Client: A proline in a loop of my target, a DUF1828 domain-containing protein from Catenibacterium, lies against the first helix of an 86-residue minibinder.

The target sequence is: MLNYQKLLMPYKNFKGEHMIVYAFVHNRSYKLSDQASTITNLIDTYQLDADKKEKISAICYMHDARIRQNEIVMNIDDDELYIKLNEFGKMLVEIENIFTQESAYSQ

The starting binder is: GVTEEEYEKYSIKANLLILKLLRKKLKLEEGPSEEVKKEIEEVREGIKELIEILKSEKDSSLDHLIKVLELYNEDPSENIGKRFYN

Here is the predicted structure of the unmutated complex.
Amino acid sequence: MLNYQKLLMPYKNFKGEHMIVYAFVHNRSYKLSDQASTITNLIDTYQLDADKKEKISAICYMHDARIRQNEIVMNIDDDELYIKLNEFGKMLVEIENIFTQESAYSQ
Amino acid sequence: GVTEEEYEKYSIKANLLILKLLRKKLKLEEGPSEEVKKEIEEVREGIKELIEILKSEKDSSLDHLIKVLELYNEDPSENIGKRFYN
């Protein structure tokens, strides 16, 4: 049996699809990962410059998430699962908004 | 109908129950345990209760969530997620 589960999140990505998050199960904790799908999907449509990279890093830092090679991860304790699972999904939406909201303006 | 906030709450609760089920099944693979089997049945009862709550809302926006929970409750194998979410 695999020690991870794909979760269909209640939040939708910029394409209108429900986000998928991978939850790796440990004895007293979980690791949440987007498997790099968030940034990978965004750069297929938008440009990733240094300003956007900095903003992404800042959002991840504020949520105690880590980013490595476009993969966004968060380690969470059992007693935090409900709150942090919700927070992880909302954080991914915040990251997408860097791209989708700025591209709506002609600057 | 249900609000977006209510939908989010139900969806997160369903995901939590699915993860609890997975953890207990992983424990059972370490060796047979009647206590772990009892705990699995308790989680499955929680899933059944959530299904009834979702059905009581009579809102078609919950149909997908109900379907997912029913699949996990009927066949709790690790492959259900792959069949449904592929």

How do the two fit together?

Consultant: That proline is P10. The binder's first helix runs from there past target L7, L81 and Y82 toward V25 and D78, while its third helix and closing loop meet the target strand around Q5 and K6. All structures and outcomes here are computed, with no experiment behind them. Each candidate mutates the parent sequence, meaning the best binder so far.

Client: Binder E8 rests on target P10 and Y11, and binder K25 on target M1. I'm curious whether E8Y with K25Y leaves the target bound more firmly in the predictions.

Consultant: No, far less firmly, as predicted. The candidate has no reliable docked position, so contacts can't tell us which tyrosine is responsible.

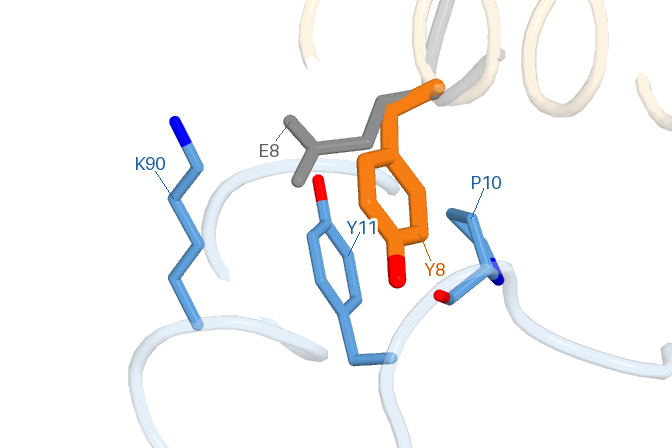
E8Y is laid onto the parent's pose, with the old side chain gray, the new one orange, and target P10, Y11 and K90 blue. Throughout, dashed lines are the polar contacts of just the one model drawn; some don't hold up in repeat predictions, and the text doesn't count them.

Client: Binder L26 lies against target M1, N3 and V25. With L26Y, is the binder predicted to become less sticky?

Consultant: Yes, less sticky in the model. The tyrosine keeps only N3. Binder R23 loses its hydrogen bonds to target H26, S29 and Y30, though contacts appear with target R28 and Y4. The ring may be too bulky for the leucine's place, disturbing its neighbor.

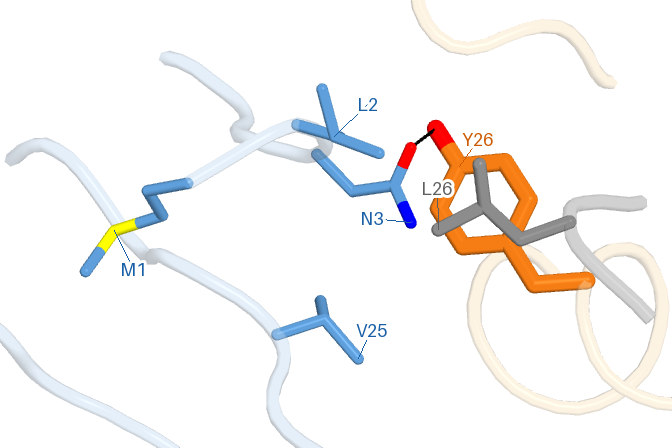
L26Y is shown with target M1, L2, N3 and V25.

Client: How would E8G with H64L change the interaction? Binder E8 covers target P10 and Y11, while H64, in the binder's third helix, only grazes target L8.

Consultant: It is predicted to weaken it, and no dependable pose emerges. Glycine removes a packing side chain and tends to loosen helices, but H64L could contribute too.

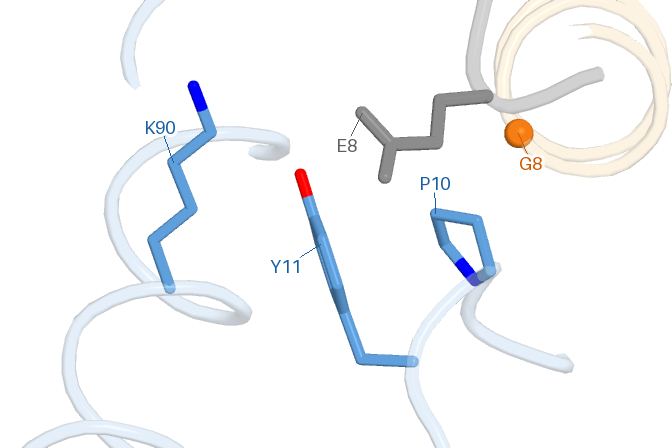
E8G is shown with target P10, Y11 and K90.

Client: Binder L16 touches target L81 and Y82. Binder R23 lies on target V25, hydrogen-bonds to H26, S29 and Y30, and forms a salt bridge with D78. Should I expect L16K with R23K to boost binding?

Consultant: No, expect a steep decline, with no trustworthy placement. Lysine can't reproduce arginine's spread of hydrogen bonds, and a charge beside target L81 may be costly. Either could explain it.

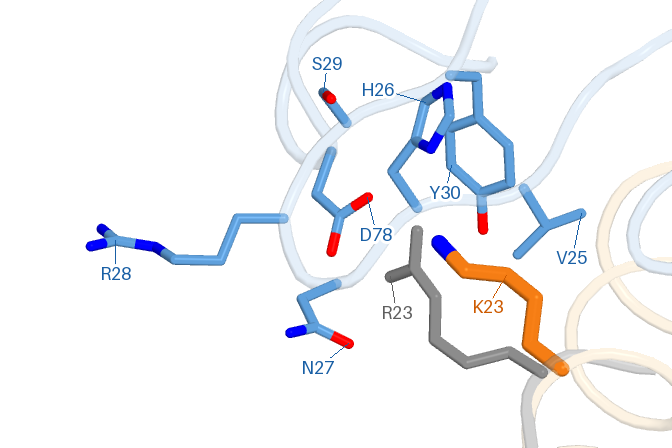
R23K is laid onto the parent's pose near target V25, H26, S29, Y30 and D78.

Client: Binder L19 nestles among target Q5, L7, A23, Y30 and L81. Does predicted binding get worse or better with L19Q?

Consultant: Much worse, most likely, and the model finds no convincing pose. Glutamine probably puts a polar amide into a largely hydrophobic hollow that offers little in return for shedding water.

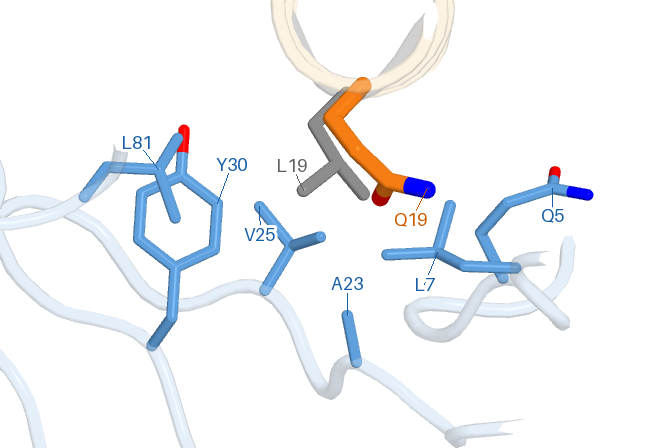
L19Q is laid onto the parent's pose among target Q5, L7, A23, Y30 and L81.

Client: Back at binder L16, against target L81 and Y82, does L16T leave the target held more firmly?

Consultant: Yes, far more firmly by prediction, so L16T enters the parent sequence. Threonine touches the same residues, while binder R23 loses its backbone bonds to target H26 and S29, so the contacts don't explain the gain. Perhaps a shorter side chain lets the helix seat more comfortably.

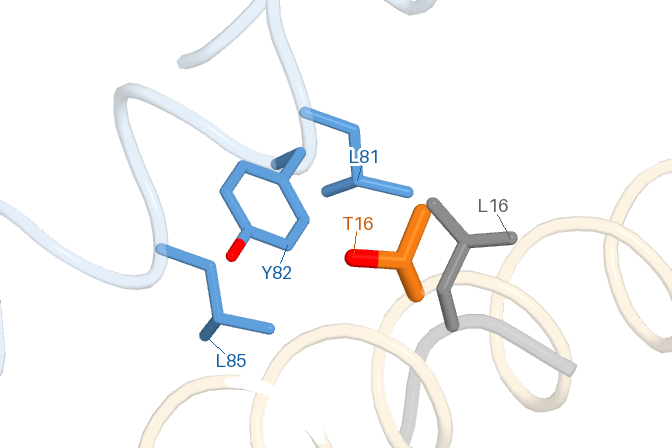
L16T is shown with target L81, Y82 and L85.

Client: Binder S11 sits on target P10. Does S11V make the binder less sticky?

Consultant: No, it is predicted to be about equally sticky, and serine stays. Valine also sits on P10, suggesting that this contact doesn't need the hydroxyl.

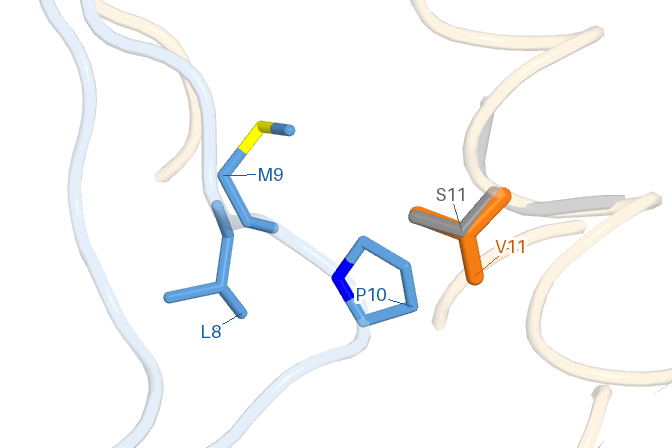
S11V is shown with target L8, M9 and P10.

Client: Binder I12 fits between target P10, Y82, L85 and N86, and binder K27 just brushes target N27. What would I12V with K27M do to the interaction?

Consultant: It would weaken it greatly, the prediction says. Valine keeps the same neighbors and methionine still only brushes N27, so the contacts give no clear cause. Valine may fill the space less snugly, but its effect isn't isolated.

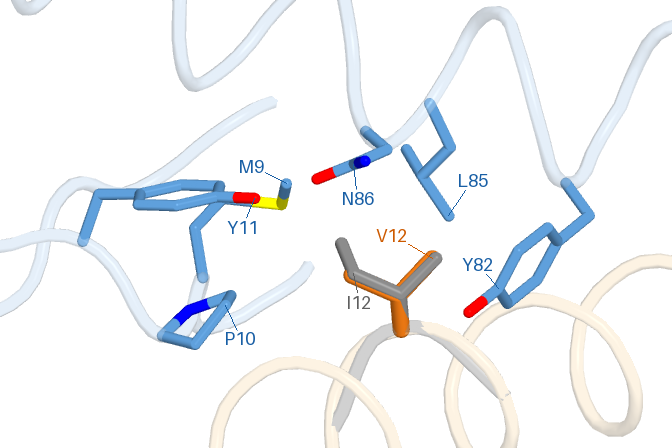
I12V is shown with target P10, Y82, L85 and N86.

Client: In the parent sequence, binder L22 meets target Q5, and Y85, in the binder's closing loop, meets target K6. Should I expect a boost from L22P with Y85F?

Consultant: No, expect a large decline. Proline still meets Q5, and phenylalanine reaches target K6 and L8. I suspect proline strains the helix, since it lacks a backbone amide hydrogen, though the mutations come as a pair.

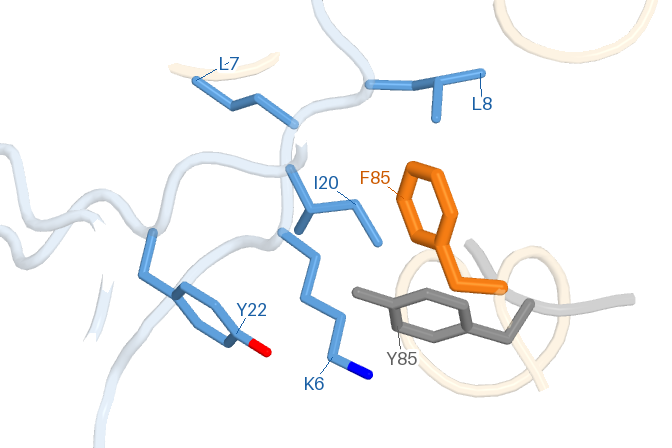
Y85F is shown with target K6, L7, L8, I20 and Y22.

Client: Binder Y7 leans on target P10 and H18, and binder Y85 on target K6. Is binding worse or better with Y7Q plus Y85F?

Consultant: Worse, according to the prediction. Glutamine makes no lasting contact, while phenylalanine touches target Q5, K6 and L8. Losing the aromatic ring over the proline plausibly outweighs those additions, although Y85F may share the cost.

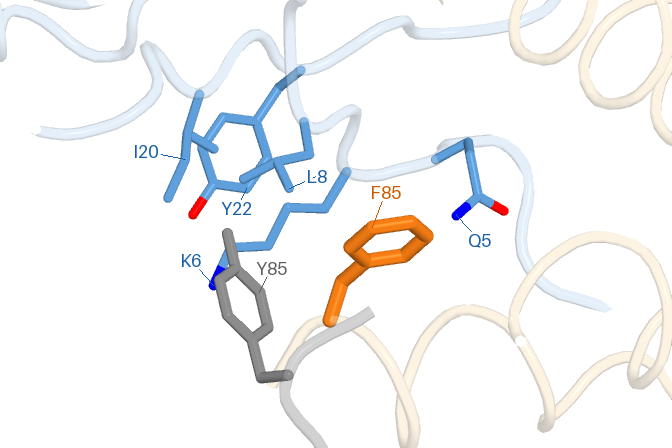
Y85F is shown with target Q5, K6, L8, I20 and Y22.

Client: In the binder's closing loop, S77 has no stable target contact and I80 skims target Q5. I'm curious whether S77K with I80L gives a firmer hold.

Consultant: Yes, a firmer one is predicted, and both are carried forward. Lysine has no settled partner here and leucine only skims target M1, but binder L22 now reaches target M1 and Y4, and binder K25 reaches M1. The benefit may be indirect, through how the loop settles, and can't be assigned to either mutation.

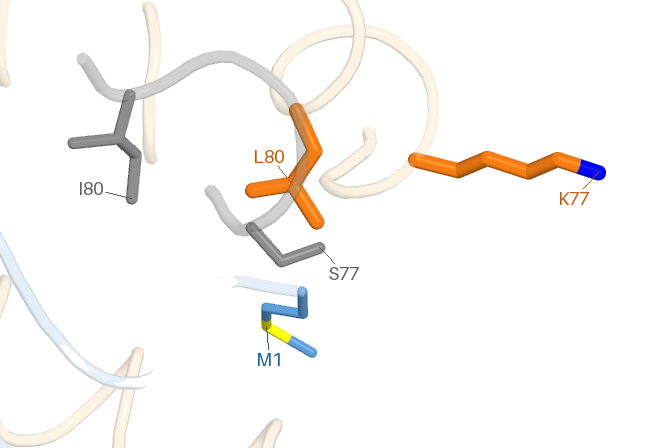
I80L and S77K are shown near target M1, with the old binder laid onto the new pose.

Client: Binder K25 touches target M1, while R83 in the binder's loop has no regular partner. With K25V and R83D, does the binder become less sticky?

Consultant: No, it is predicted to become stickier, and both join the parent sequence. Valine keeps M1, aspartate forms a salt bridge with target K6, and binder R23 regains the target backbone at H26 and S29 while releasing N27. Swapping a positive charge for a negative one beside a lysine is an appealing explanation, though valine may help too.

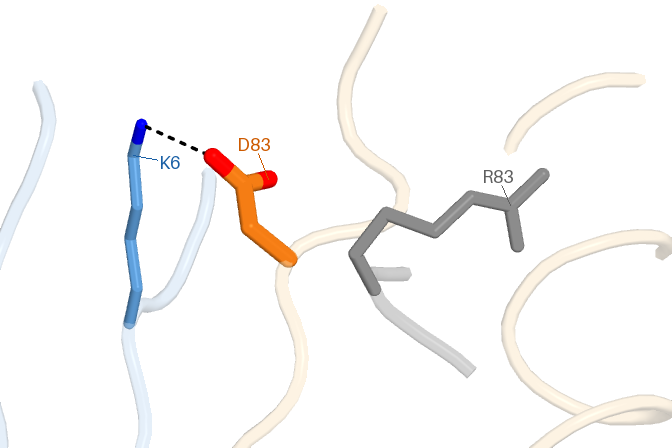
R83D is shown near target K6, with the old binder laid onto the new pose.

Client: Binder I12 now contacts target P10, Y82 and N86. How would I12H change the interaction?

Consultant: It is expected to weaken it. Histidine keeps those neighbors, adds target L85 and hydrogen-bonds to Y11, but binder Y7, T16 and L19 lose target H18, Y82 and Q5, respectively. A flat, polar ring probably fits less well than isoleucine and shifts the surrounding packing.

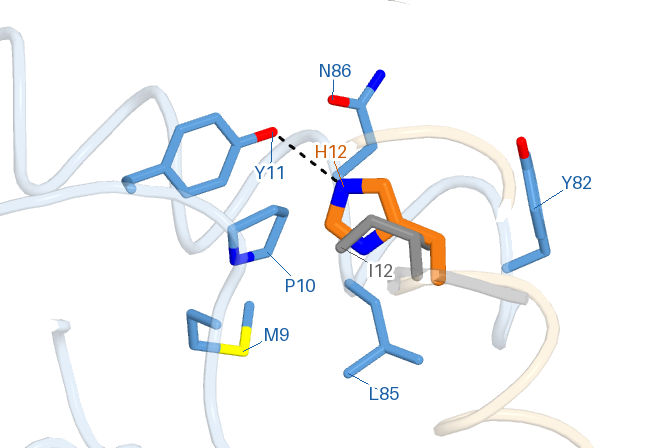
I12H is shown with target P10, Y11, Y82, L85 and N86.

Client: Binder T16 lies on target L81 and Y82, and binder K77 now reaches target M1. Should I expect T16E with K77Y to boost binding?

Consultant: No, expect a decline. Both new residues keep those partners, so the contacts leave the cause open. A longer, charged glutamate may suit that hydrophobic surface poorly, but I can't exclude the tyrosine.

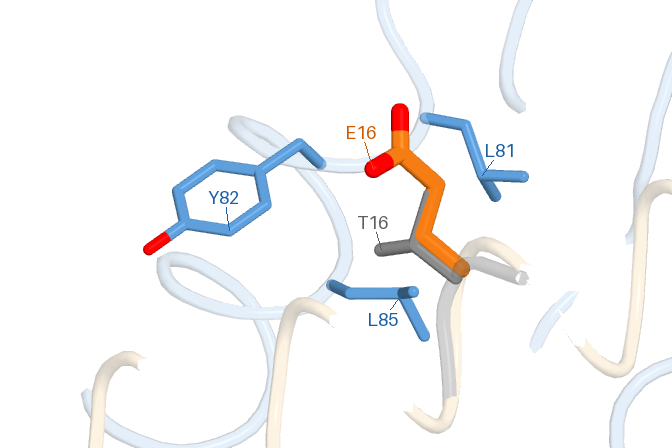
T16E is shown with target L81, Y82 and L85.

Client: Binder N15 touches target L7 and hydrogen-bonds to the backbone of L8, while binder L22 rests on target Y4 and V25. Does binding get worse or better with N15I plus L22V?

Consultant: Far worse is the prediction. Isoleucine touches target L7 and L85 but can't make that hydrogen bond, and valine loses Y4. An unpartnered target backbone group and thinner packing could each contribute.

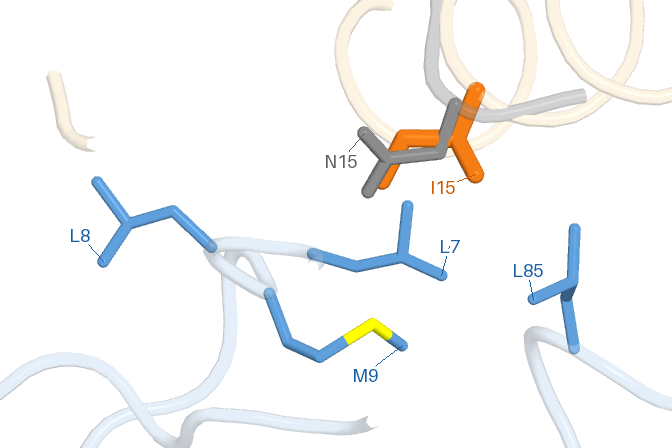
N15I is shown with target L7, L8, M9 and L85.

Client: Y72, in the binder's third helix, hydrogen-bonds to target Q5. Binder Y85 lies along target K6, L7 and L8, bonding to the K6 backbone. Does Y72I with Y85F leave the target bound more firmly?

Consultant: No, about as firmly in the model, so neither is kept. Isoleucine loses touch with the target, and phenylalanine gives up its hydrogen bond but adds target I20. The backbone of binder K82 picks up Q5. Both hydroxyls appear dispensable, or their loss is offset.

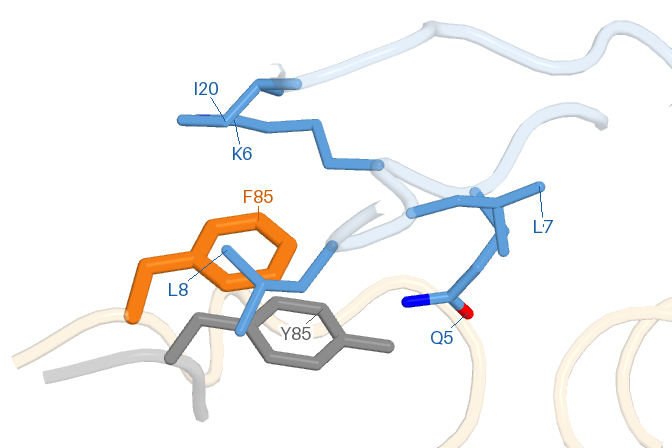
Y85F is shown with target Q5, K6, L7, L8 and I20.

Client: Binder E8 covers target P10 and Y11, and binder K20 scarcely reaches target Y30 and L81. With E8V and K20Y, is the binder less sticky?

Consultant: No, about equally sticky by prediction, and the parent sequence stands. Valine keeps P10 and Y11, and tyrosine settles against L81. Position 8 may supply packing more than charge, unless the mutations cancel out.

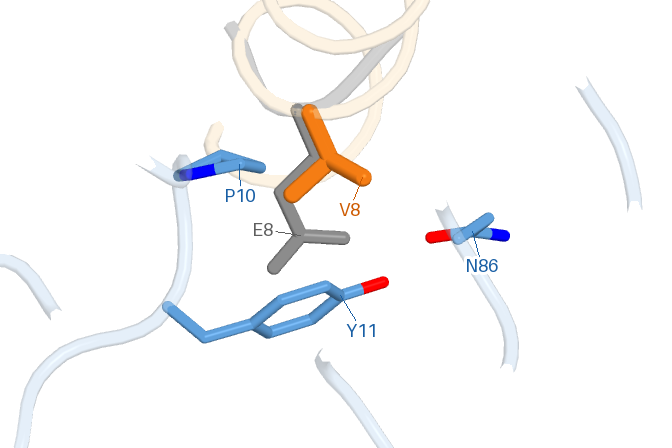
E8V is shown with target P10, Y11 and N86.

Client: Binder K9 makes only glancing contact with target Y82, and binder Y72 bonds to target Q5. How would K9F with Y72I change the interaction?

Consultant: It is predicted to strengthen it, and both are kept. Phenylalanine presses against Y82, isoleucine makes no persistent contact, and the backbone of binder K82 bonds to Q5. Binder Y85 loses its bond to target K6. The aromatic contact is a plausible source of the gain, but K9F never appears alone.

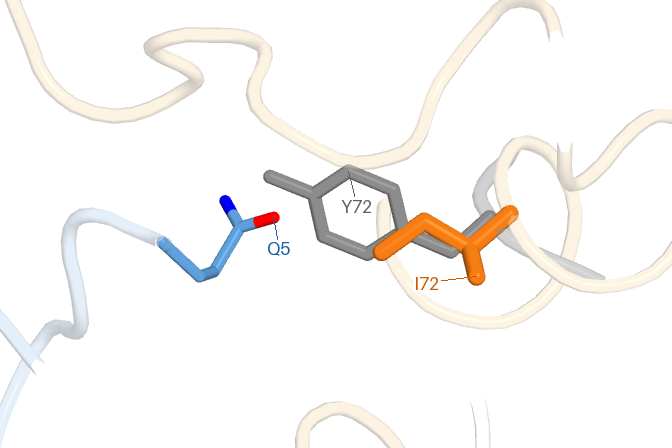
Y72I is shown with target Q5.

Client: Which design comes out best overall?

Consultant: That last candidate, carrying K9F, L16T, K25V, Y72I, S77K, I80L and R83D. It is predicted to bind far better than the start, with a confidently modelled interface.

Its sequence is: GVTEEEYEFYSIKANTLILKLLRKVLKLEEGPSEEVKKEIEEVREGIKELIEILKSEKDSSLDHLIKVLELINEDPKENLGKDFYN

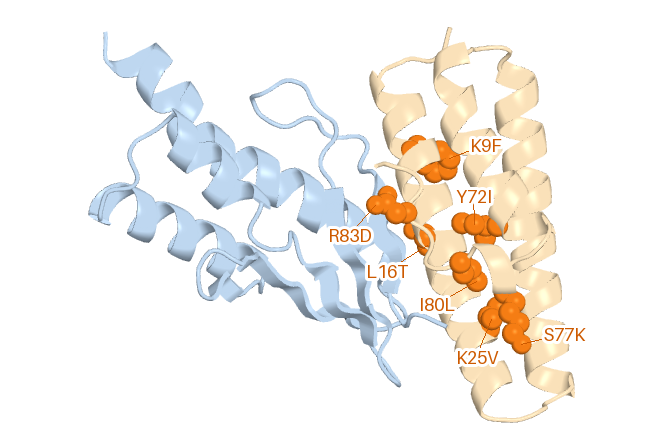
The final complex shows the target in pale blue and the binder in pale orange, with side chains that differ from the start as orange spheres.

Client: So what does this target want from a binder?

Consultant: The predictions favor a helix with a closely fitted, mostly hydrophobic face. That means binder L19 in the hollow by target L7, A23, Y30 and L81, binder I12 between target P10 and Y82, and binder L22 and L26 around target V25. At binder position 16 they favor compact, uncharged threonine, the only gain traced to a single mutation. Aromatic rings at binder positions 7 and 9 appear to suit target P10 and Y82.

The favored polar residues have specific partners: binder N15 with the target's L8 backbone, binder R23 with target D78, Y30 and the nearby backbone, and binder D83 with target K6. The evidence for these comes from paired mutations. Binder positions 11 and 72 look more forgiving.

The predictions disfavor glutamine at binder position 19, histidine at 12 and tyrosine at 26. Less certainly, they argue against long charged side chains at 16, valine at 12, glycine or proline in the contact helix, and giving up the hydrogen bonds at 15 and 23.